# Mutating a minibinder against TusD

The binder covers a largely hydrophobic surface of TusD, a sulfurtransferase complex subunit from Buchnera aphidicola. The target's C-terminal strand runs through the site and offers a backbone edge for pairing, with helical patches on either side.

Target sequence: MQYTILVTGPIYGTQNSISSFLFVKSLIKKKHIVRSIFFYADGVYNANIMSSPNYNEIDLLKFWKKISIENNIILKLCIGSSIKRGLIIKNLVKKKGILTRNVDENFKSMGLLELSKDIILSDRVVQF

Starting binder, 76 residues: QPGPKVVPSPWKDDPEKRAIAEKYLKLIEENPDDEEKQAEYMDQMLKALQEYVQANAEKFGEMDAEIEEELDQYLQ

Modelled complex:
Amino acid sequence: MQYTILVTGPIYGTQNSISSFLFVKSLIKKKHIVRSIFFYADGVYNANIMSSPNYNEIDLLKFWKKISIENNIILKLCIGSSIKRGLIIKNLVKKKGILTRNVDENFKSMGLLELSKDIILSDRVVQF
Amino acid sequence: QPGPKVVPSPWKDDPEKRAIAEKYLKLIEENPDDEEKQAEYMDQMLKALQEYVQANAEKFGEMDAEIEEELDQYLQ
């Protein structure tokens, strides 16, 4: 079956993101197709290269990158949710300098129209 | 504590679920420059799909068992 995975919780501090990663890993093991992983609302914090796990937390950003590359799964990042939360999705020139991109390069910035199409084209949508 | 919310059956094989999704897709397409409205319509779509699944839980229960078994392996 084809799945779209919607991640709405932050990278740490809740179970949303780790649960979604483990579920994606299980889907791949069972030979399901993960069409895309879409990071929406607070889920966009998963893409922030400045996030730092505590000593007892896994480096989930590293695991997202690995699972994406190894399985050709697109990590989709909501543009609006990112901007609203202060994520810099591309380098910006400002009056007092350059705001450097703080989003990992493996995350592709997308609009909600793309998420709508993923929902329509997938067999299942699972929200975390 | 958050848990997964599942839309367990293929929308293309369920005309009513498909109609819900297409309604909100059209609303999003009609507002290409208004991201706040797009987010509003996306949230409404997700809620309507969840309510549809809940109202038809017996229809979709068999497909949830596979997902529940996988999650139980990782949540134990």
């Amino acid at each position: 079956m084809q799945y779209t995975i919607l991640v709405t919780g932050p990278i740490y501090g809740t179970q949303n993101s780790i649960s979604s990663f483990l579920f994606v890993k299980s889907l791949i093991k069972k030979k399901h197709i993960v069409r895309s992983i879409f990071f929406y609302a607070d889920g966009v914090y998963n893409a922030n290269i400045m996030s730092s796990p505590n000593y007892n937390e896994i480096d989930l950003l590293k695991f997202w990158k690995k699972i994406s590359i190894e399985n050709n799964i697109i990590l989709k990042l909501c543009i609006g949710s990112s901007i609203k939360r202060g994520l810099i999705i591309k380098n910006l020139v400002k009056k007092k300098g350059i705001l450097t991109r703080n989003v990992d390069e493996n995350f592709k910035s997308m609009g909600l129209l793309e998420l709508s199409k993923d929902i329509i084209l997938s067999d299942r949508v699972v929200q975390f | 504590q958050p848990g997964p919310k599942v839309v367990p059956s293929p929308w293309k094989d369920d005309p009513e679920k498909r109609a819900i999704a297409e309604k909100y897709l059209k609303l999003i397409e009609e507002n290409p420059d208004d991201e706040e409205k797009q987010a509003e319509y996306m949230d409404q779509m997700l809620k309507a799909l969840q309510e549809y699944v809940q109202a038809n839980a017996e229809k979709f229960g068999e497909m949830d068992a596979e997902i529940e078994e996988e999650l139980d392996q990782y949540l134990q």

At the start, binder Lys5 and Val7 form backbone hydrogen bonds with target Gln127 and Val125. Binder helices 1 and 2 cover the target helix spanning Leu112 to Ile120, while helix 3 lies over the region around target Phe23.

All structures and binding outcomes here are computational predictions, and none has been measured. Each trial mutates the incumbent, meaning the best design so far, and is judged against it.

## Trial 1: V7H and E70K

In the V7H/E70K variant, predicted binding is about as strong as in the incumbent, which stays. Binder His7 preserves the backbone pairing and side-chain contact with target Val125 and adds a hydrogen bond to Gln127. In helix 3, Lys70 replaces a salt bridge to target Lys30 with a close approach of two positive charges. A gain and a loss may cancel, or both may matter little.

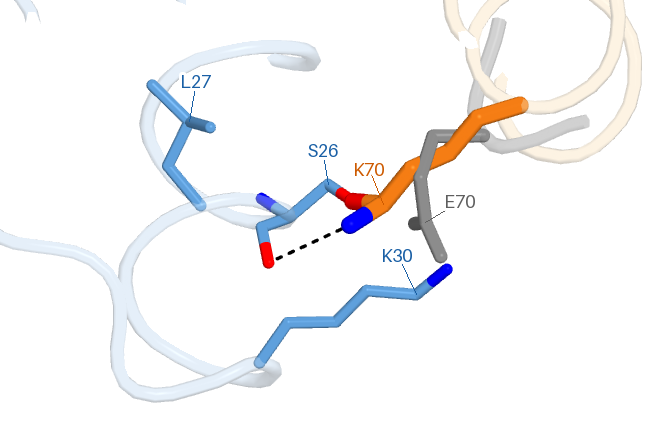
E70K beside target Ser26, Leu27 and Lys30, with the old side chain gray, the new one orange and target residues blue. The close-ups each come from a single predicted structure, whose polar contacts are dashed; the text goes by what most predictions agree on, which may be fewer bonds.

## Trial 2: I28F

The predicted effect of I28F on binding is neutral, so Ile28 stays. This helix 1 residue rests against target Leu113, and phenylalanine also reaches Ser116. Meanwhile binder Leu25, Asp43 and Leu46 lose their respective contacts with target Ser116, Tyr40 and Leu6. The larger hydrophobic group seems to fit at the expense of contacts elsewhere.

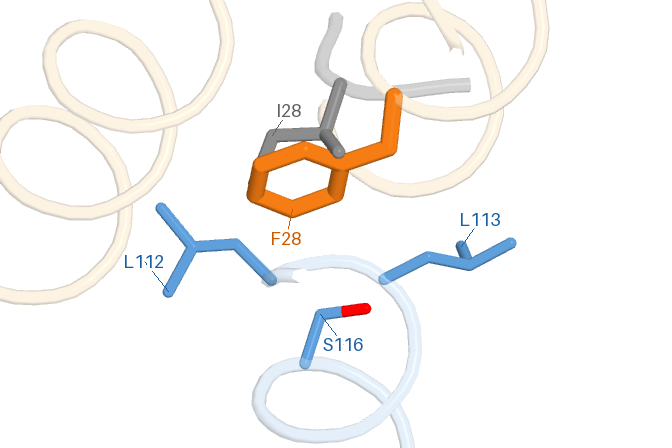
I28F with target Leu112, Leu113 and Ser116.

## Trial 3: K17R and L25F

K17R and L25F are evaluated together. Computed verdict: neutral, and neither is kept. Binder position 17 makes no lasting target contact with either side chain. Further along helix 1, Phe25 retains leucine's contacts with target Leu113, Ser116 and Ile120 and extends to Lys117, but the added coverage brings no evident benefit.

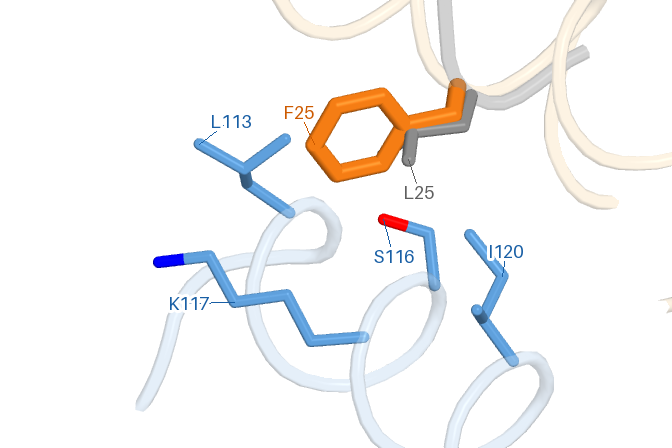
L25F among target Leu113, Ser116, Lys117 and Ile120.

## Trial 4: W11N and E35Q

Swapping in W11N and E35Q is expected to strengthen binding, and the variant becomes the incumbent. Binder loop position 11 has no stable target contact before or after. In helix 2, Gln35 lies against target Gly80 just as glutamate does, and elsewhere binder Leu25 picks up target Lys117. Removing a charge at the interface or a bulky loop residue could help, but the two effects cannot be separated.

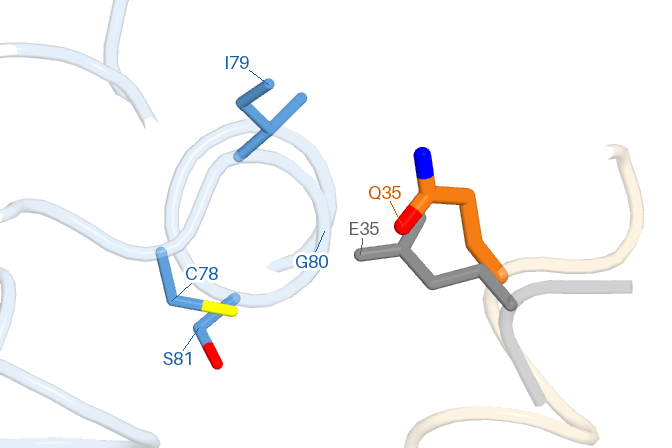
E35Q near target Cys78, Ile79, Gly80 and Ser81.

## Trial 5: K12Q and M42A

The K12Q/M42A variant shows far poorer predicted binding and is dropped. In the incumbent, loop residue Lys12 has no consistent target partner, whereas Met42 in helix 2 nestles among target Tyr40, Leu112, Leu115, Ser116 and Ile119. Alanine is too short to fill that space. This is the likelier cause, although M42A is not tested alone and the variant cannot be placed reliably on the target.

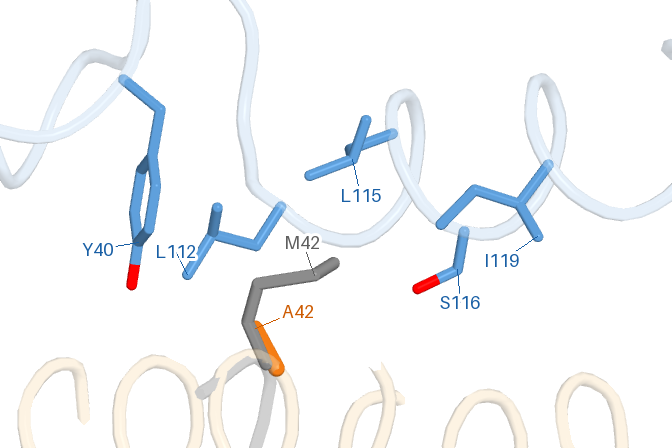
M42A with target Tyr40, Leu112, Leu115, Ser116 and Ile119.

## Trial 6: R18A and L49I

With R18A and L49I, modelled binding is weaker than in the incumbent, and both are discarded. Binder Arg18 in helix 1 only grazes target Ile120, as Leu49 in helix 2 does Ile119. The variant has no dependable bound arrangement, and these marginal contacts do not explain the loss.

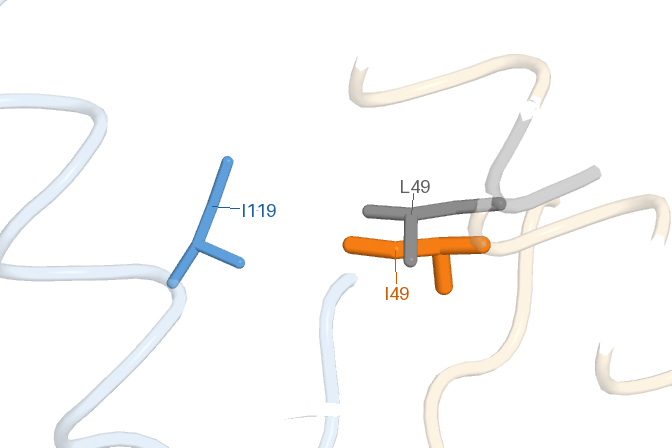
L49I beside target Ile119.

## Trial 7: L75R

The computed effect of L75R on binding is an improvement, and it is carried forward. Leu75 in binder helix 3 brushes target Ser19, while arginine finds no steady partner. Binder Leu71 gains contact with target Val126, but the hydrogen bond from binder Ala39 to target Tyr40 and the salt bridge from binder Glu66 to target Arg124 disappear. The benefit may be indirect, perhaps through the seating of helix 3.

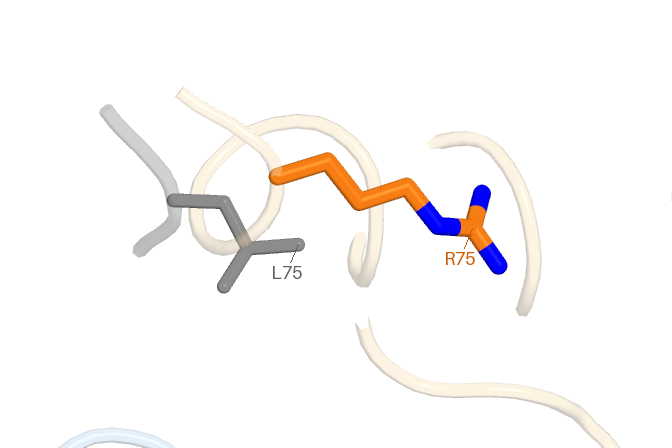
L75R with the old binder laid onto the new pose and no target residue close enough to draw.

## Trial 8: I67V and E70R

I67V and E70R both alter helix 3. Predicted verdict: a loss, so the incumbent stands. Binder Ile67 sits against target Tyr3, Phe23 and Arg124, and the shorter valine only skims the latter two. Binder Glu70 touches target Phe23, hydrogen-bonds to Ser26 and pairs with Lys30, whereas arginine brings a like charge near that lysine. Since the charge reversal in trial 1 is tolerated alongside V7H, repulsion may not be the whole cause, and looser packing plausibly contributes.

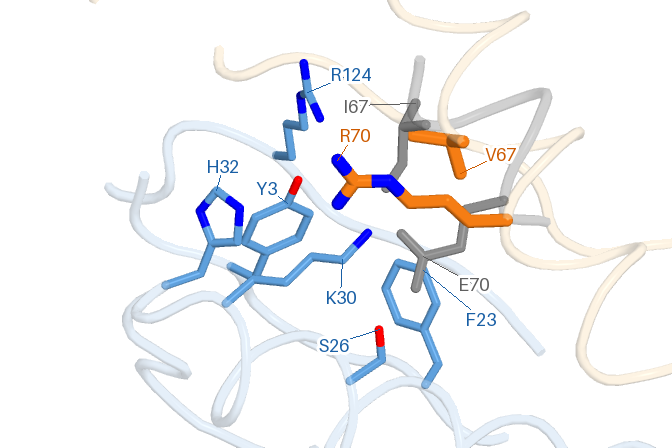
I67V and E70R with target Tyr3, Phe23, Ser26, Lys30, His32 and Arg124.

## Trial 9: I28Y and Q38Y

Introducing I28Y and Q38Y is predicted to leave a much weaker binder, and neither is retained. In the incumbent, Ile28 contacts target Leu112 and Leu113, and Gln38 in helix 2 also meets Leu112. The variant yields no trustworthy complex. Phenylalanine is tolerated at binder position 28, so a ring there is not explanation enough. The added hydroxyl, or crowding from the second tyrosine, may be responsible.

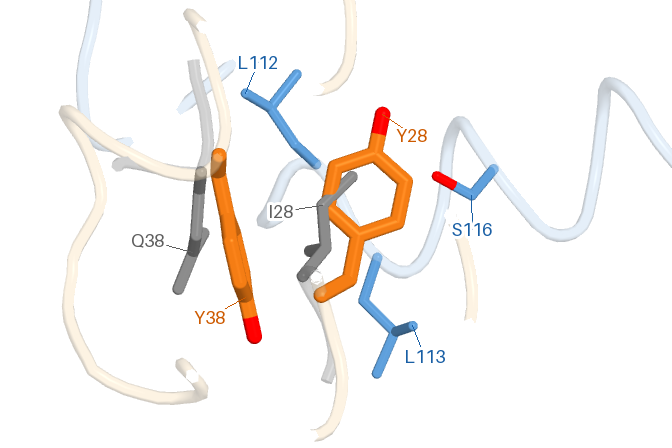
I28Y and Q38Y near target Leu112, Leu113 and Ser116.

## Trial 10: V7P

The V7P variant shows poorer computed binding and is set aside. Binder position 7 loses both its backbone hydrogen bonding and its side-chain contact with target Val125, and the neighbouring link from binder Lys5 to target Gln127 goes too. Proline lacks an amide hydrogen and restricts the backbone, so it probably disrupts the strand pairing that valine and histidine both support.

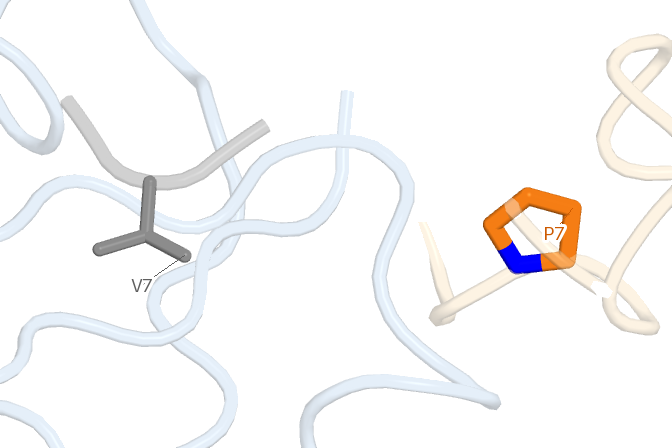
V7P with the old binder overlaid on the new pose and no target residue near enough to show.

## Trial 11: I28R

In the I28R variant, predicted binding is far weaker than in the incumbent, which keeps Ile28. No reliable placement emerges to show what replaces the contacts with target Leu112 and Leu113. Given that isoleucine and phenylalanine perform alike, this leucine patch appears to need a nonpolar partner, and it offers little to compensate a charged group for leaving water.

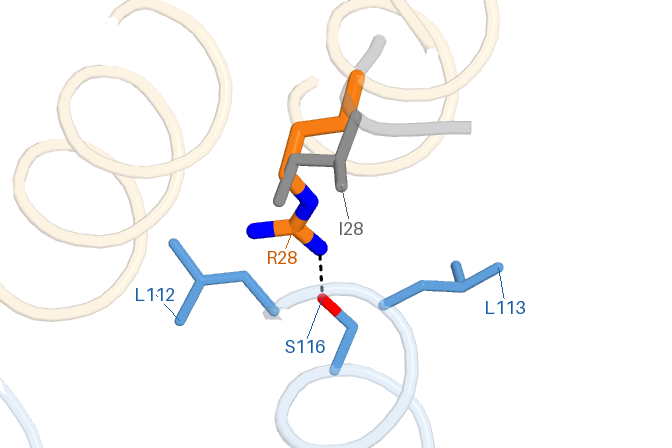
I28R beside target Leu112, Leu113 and Ser116.

## Trial 12: A21I and E29F

The modelled effect of A21I with E29F is a reduction in binding, and the pair is dropped. Binder Ala21 fits against target Ile120, but isoleucine makes only glancing contact with Ile119. Binder Phe29 keeps target Leu113 and adds Ser116, while binder Leu25 and Ile28 both lose Leu113. The added bulk may displace helix 1, though neither mutation can be singled out.

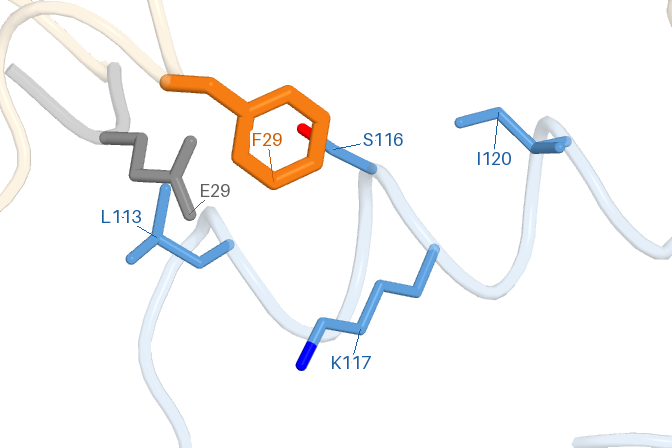
E29F with target Leu113, Ser116, Lys117 and Ile120.

## Trial 13: Q1G and P8L

Q1G and P8L are evaluated as a pair. Computed verdict: a gain, and both enter the incumbent. Gly1 gives up glutamine's hydrogen bond to target Asn16. In the binder strand, Leu8 lightly touches target Val125 and Val126, where proline has no lasting contact. The links from binder Ala39 to target Tyr40 and binder Glu66 to target Arg124 return, while some packing elsewhere is lost. Removing proline may relax the strand, but Q1G could also contribute.

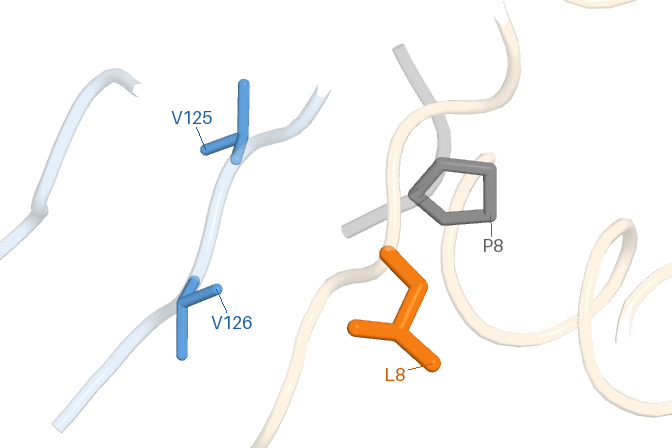
P8L alongside target Val125 and Val126.

## Trial 14: A21K

Swapping in A21K is expected to give a stronger binder, and it is kept. Lys21 contacts target Ile120 as alanine does, plausibly through its flexible hydrocarbon stem. Binder Leu8 now forms backbone hydrogen bonding and a side-chain contact with target Val125, and binder Pro10 meets target Met1. Binder Leu25 lets go of target Leu113 and Ser116, and the Glu66 salt bridge lapses again. The gain may owe more to extended strand pairing than to lysine's own contact.

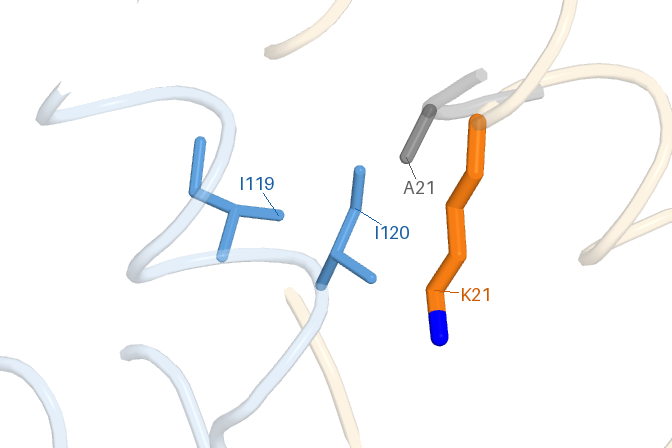
A21K next to target Ile119 and Ile120.

## Trial 15: L71E

The L71E variant shows much poorer predicted binding and is rejected. Leu71 in binder helix 3 sits in a hydrophobic cluster of target Phe23, Val126 and Phe128. Glutamate holds none of these contacts, probably because burying a carboxylate there is costly. On the same helix, Met63 loses target Met1 and Asp64 loses its salt bridge to target Arg124.

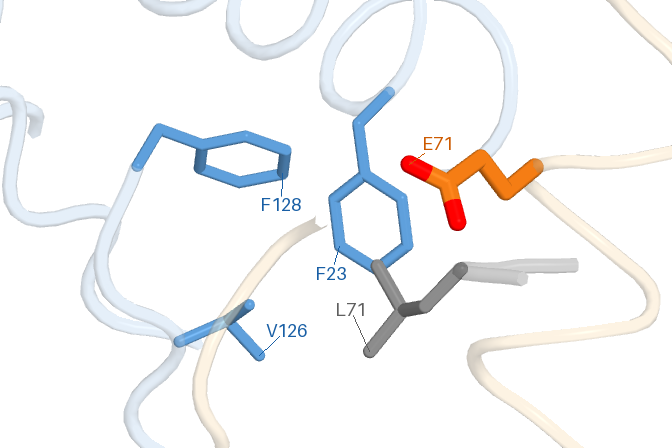
L71E with target Phe23, Val126 and Phe128.

## Trial 16: K5V and L71E

With K5V and L71E, computed binding is far weaker than in the incumbent, which is unchanged. Binder Val5 maintains the pairing with target Gln127, as befits a backbone interaction. Glu71 again fails to engage the hydrophobic cluster. L71E alone produces a large loss, so this trial says little about K5V.

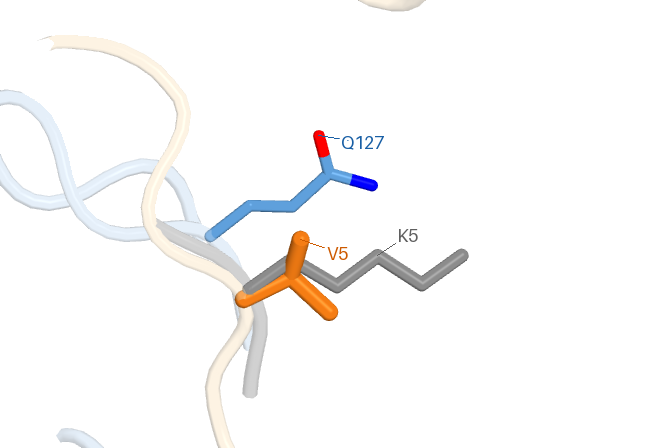
K5V beside target Gln127.

## Trial 17: E36D

The predicted effect of E36D on binding is neutral, and Glu36 remains. This glutamate in binder helix 2 has no regular target partner, while the shorter aspartate forms a salt bridge with target Lys84. Such a peripheral ion pair may add little because water competes for both charges.

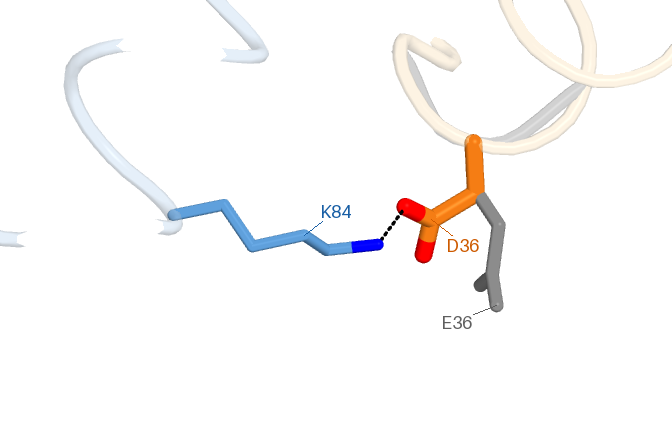
E36D near target Lys84.

## Trial 18: R75A

R75A is evaluated alone. Predicted verdict: a large loss, so Arg75 stays. Neither arginine nor alanine makes a persistent target contact from this binder position, and the contacts leave the result unexplained.

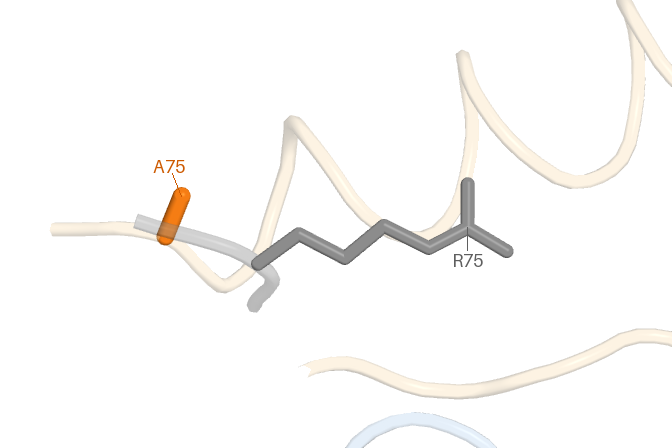
R75A with the old binder superimposed on the new pose and no target residue within drawing range.

## The resulting design

The best design is the incumbent from trial 14, carrying Q1G, P8L, W11N, A21K, E35Q and L75R. It is predicted to bind far better than the start, and its interface is modelled with confidence.

Final sequence: GPGPKVVLSPNKDDPEKRAIKEKYLKLIEENPDDQEKQAEYMDQMLKALQEYVQANAEKFGEMDAEIEEELDQYRQ

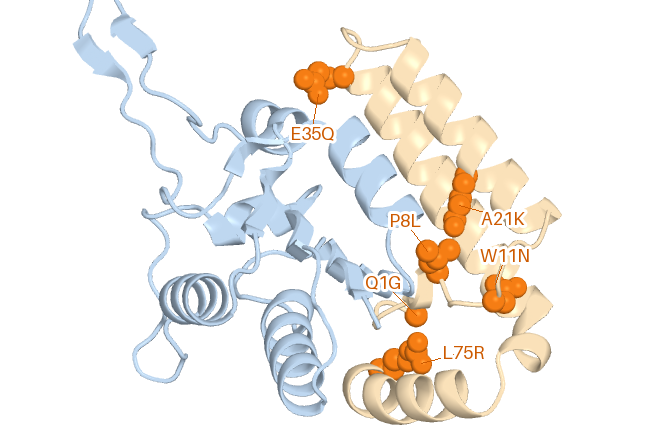
The whole final complex, with the target pale blue, the binder pale orange and side chains that differ from the start as orange spheres.

## What this target wants from a binder

The predictions favor sizeable nonpolar side chains anchoring each binder helix: Ile28 against target Leu113, Met42 between target Tyr40 and the Leu112 to Ile119 stretch, and Leu71 against target Phe23, Val126 and Phe128. Single mutations support positions 28 and 71. The case for Met42, and for keeping Ile67 near target Arg124 and Glu70 near target Lys30, rests on paired mutations.

They also favor a strand in which binder positions 5, 7 and 8 pair through the backbone with target Gln127 and Val125. Lysine is preferred to alanine at binder position 21, and arginine to leucine or alanine at 75, although direct contacts explain neither preference.

The changes to avoid, by these predictions, are charge at binder positions 28 or 71, proline at 7, and probably a small residue at 42 or several bulky additions around target Leu112 and Leu113. An extra aromatic contact or peripheral salt bridge does not by itself ensure better predicted binding.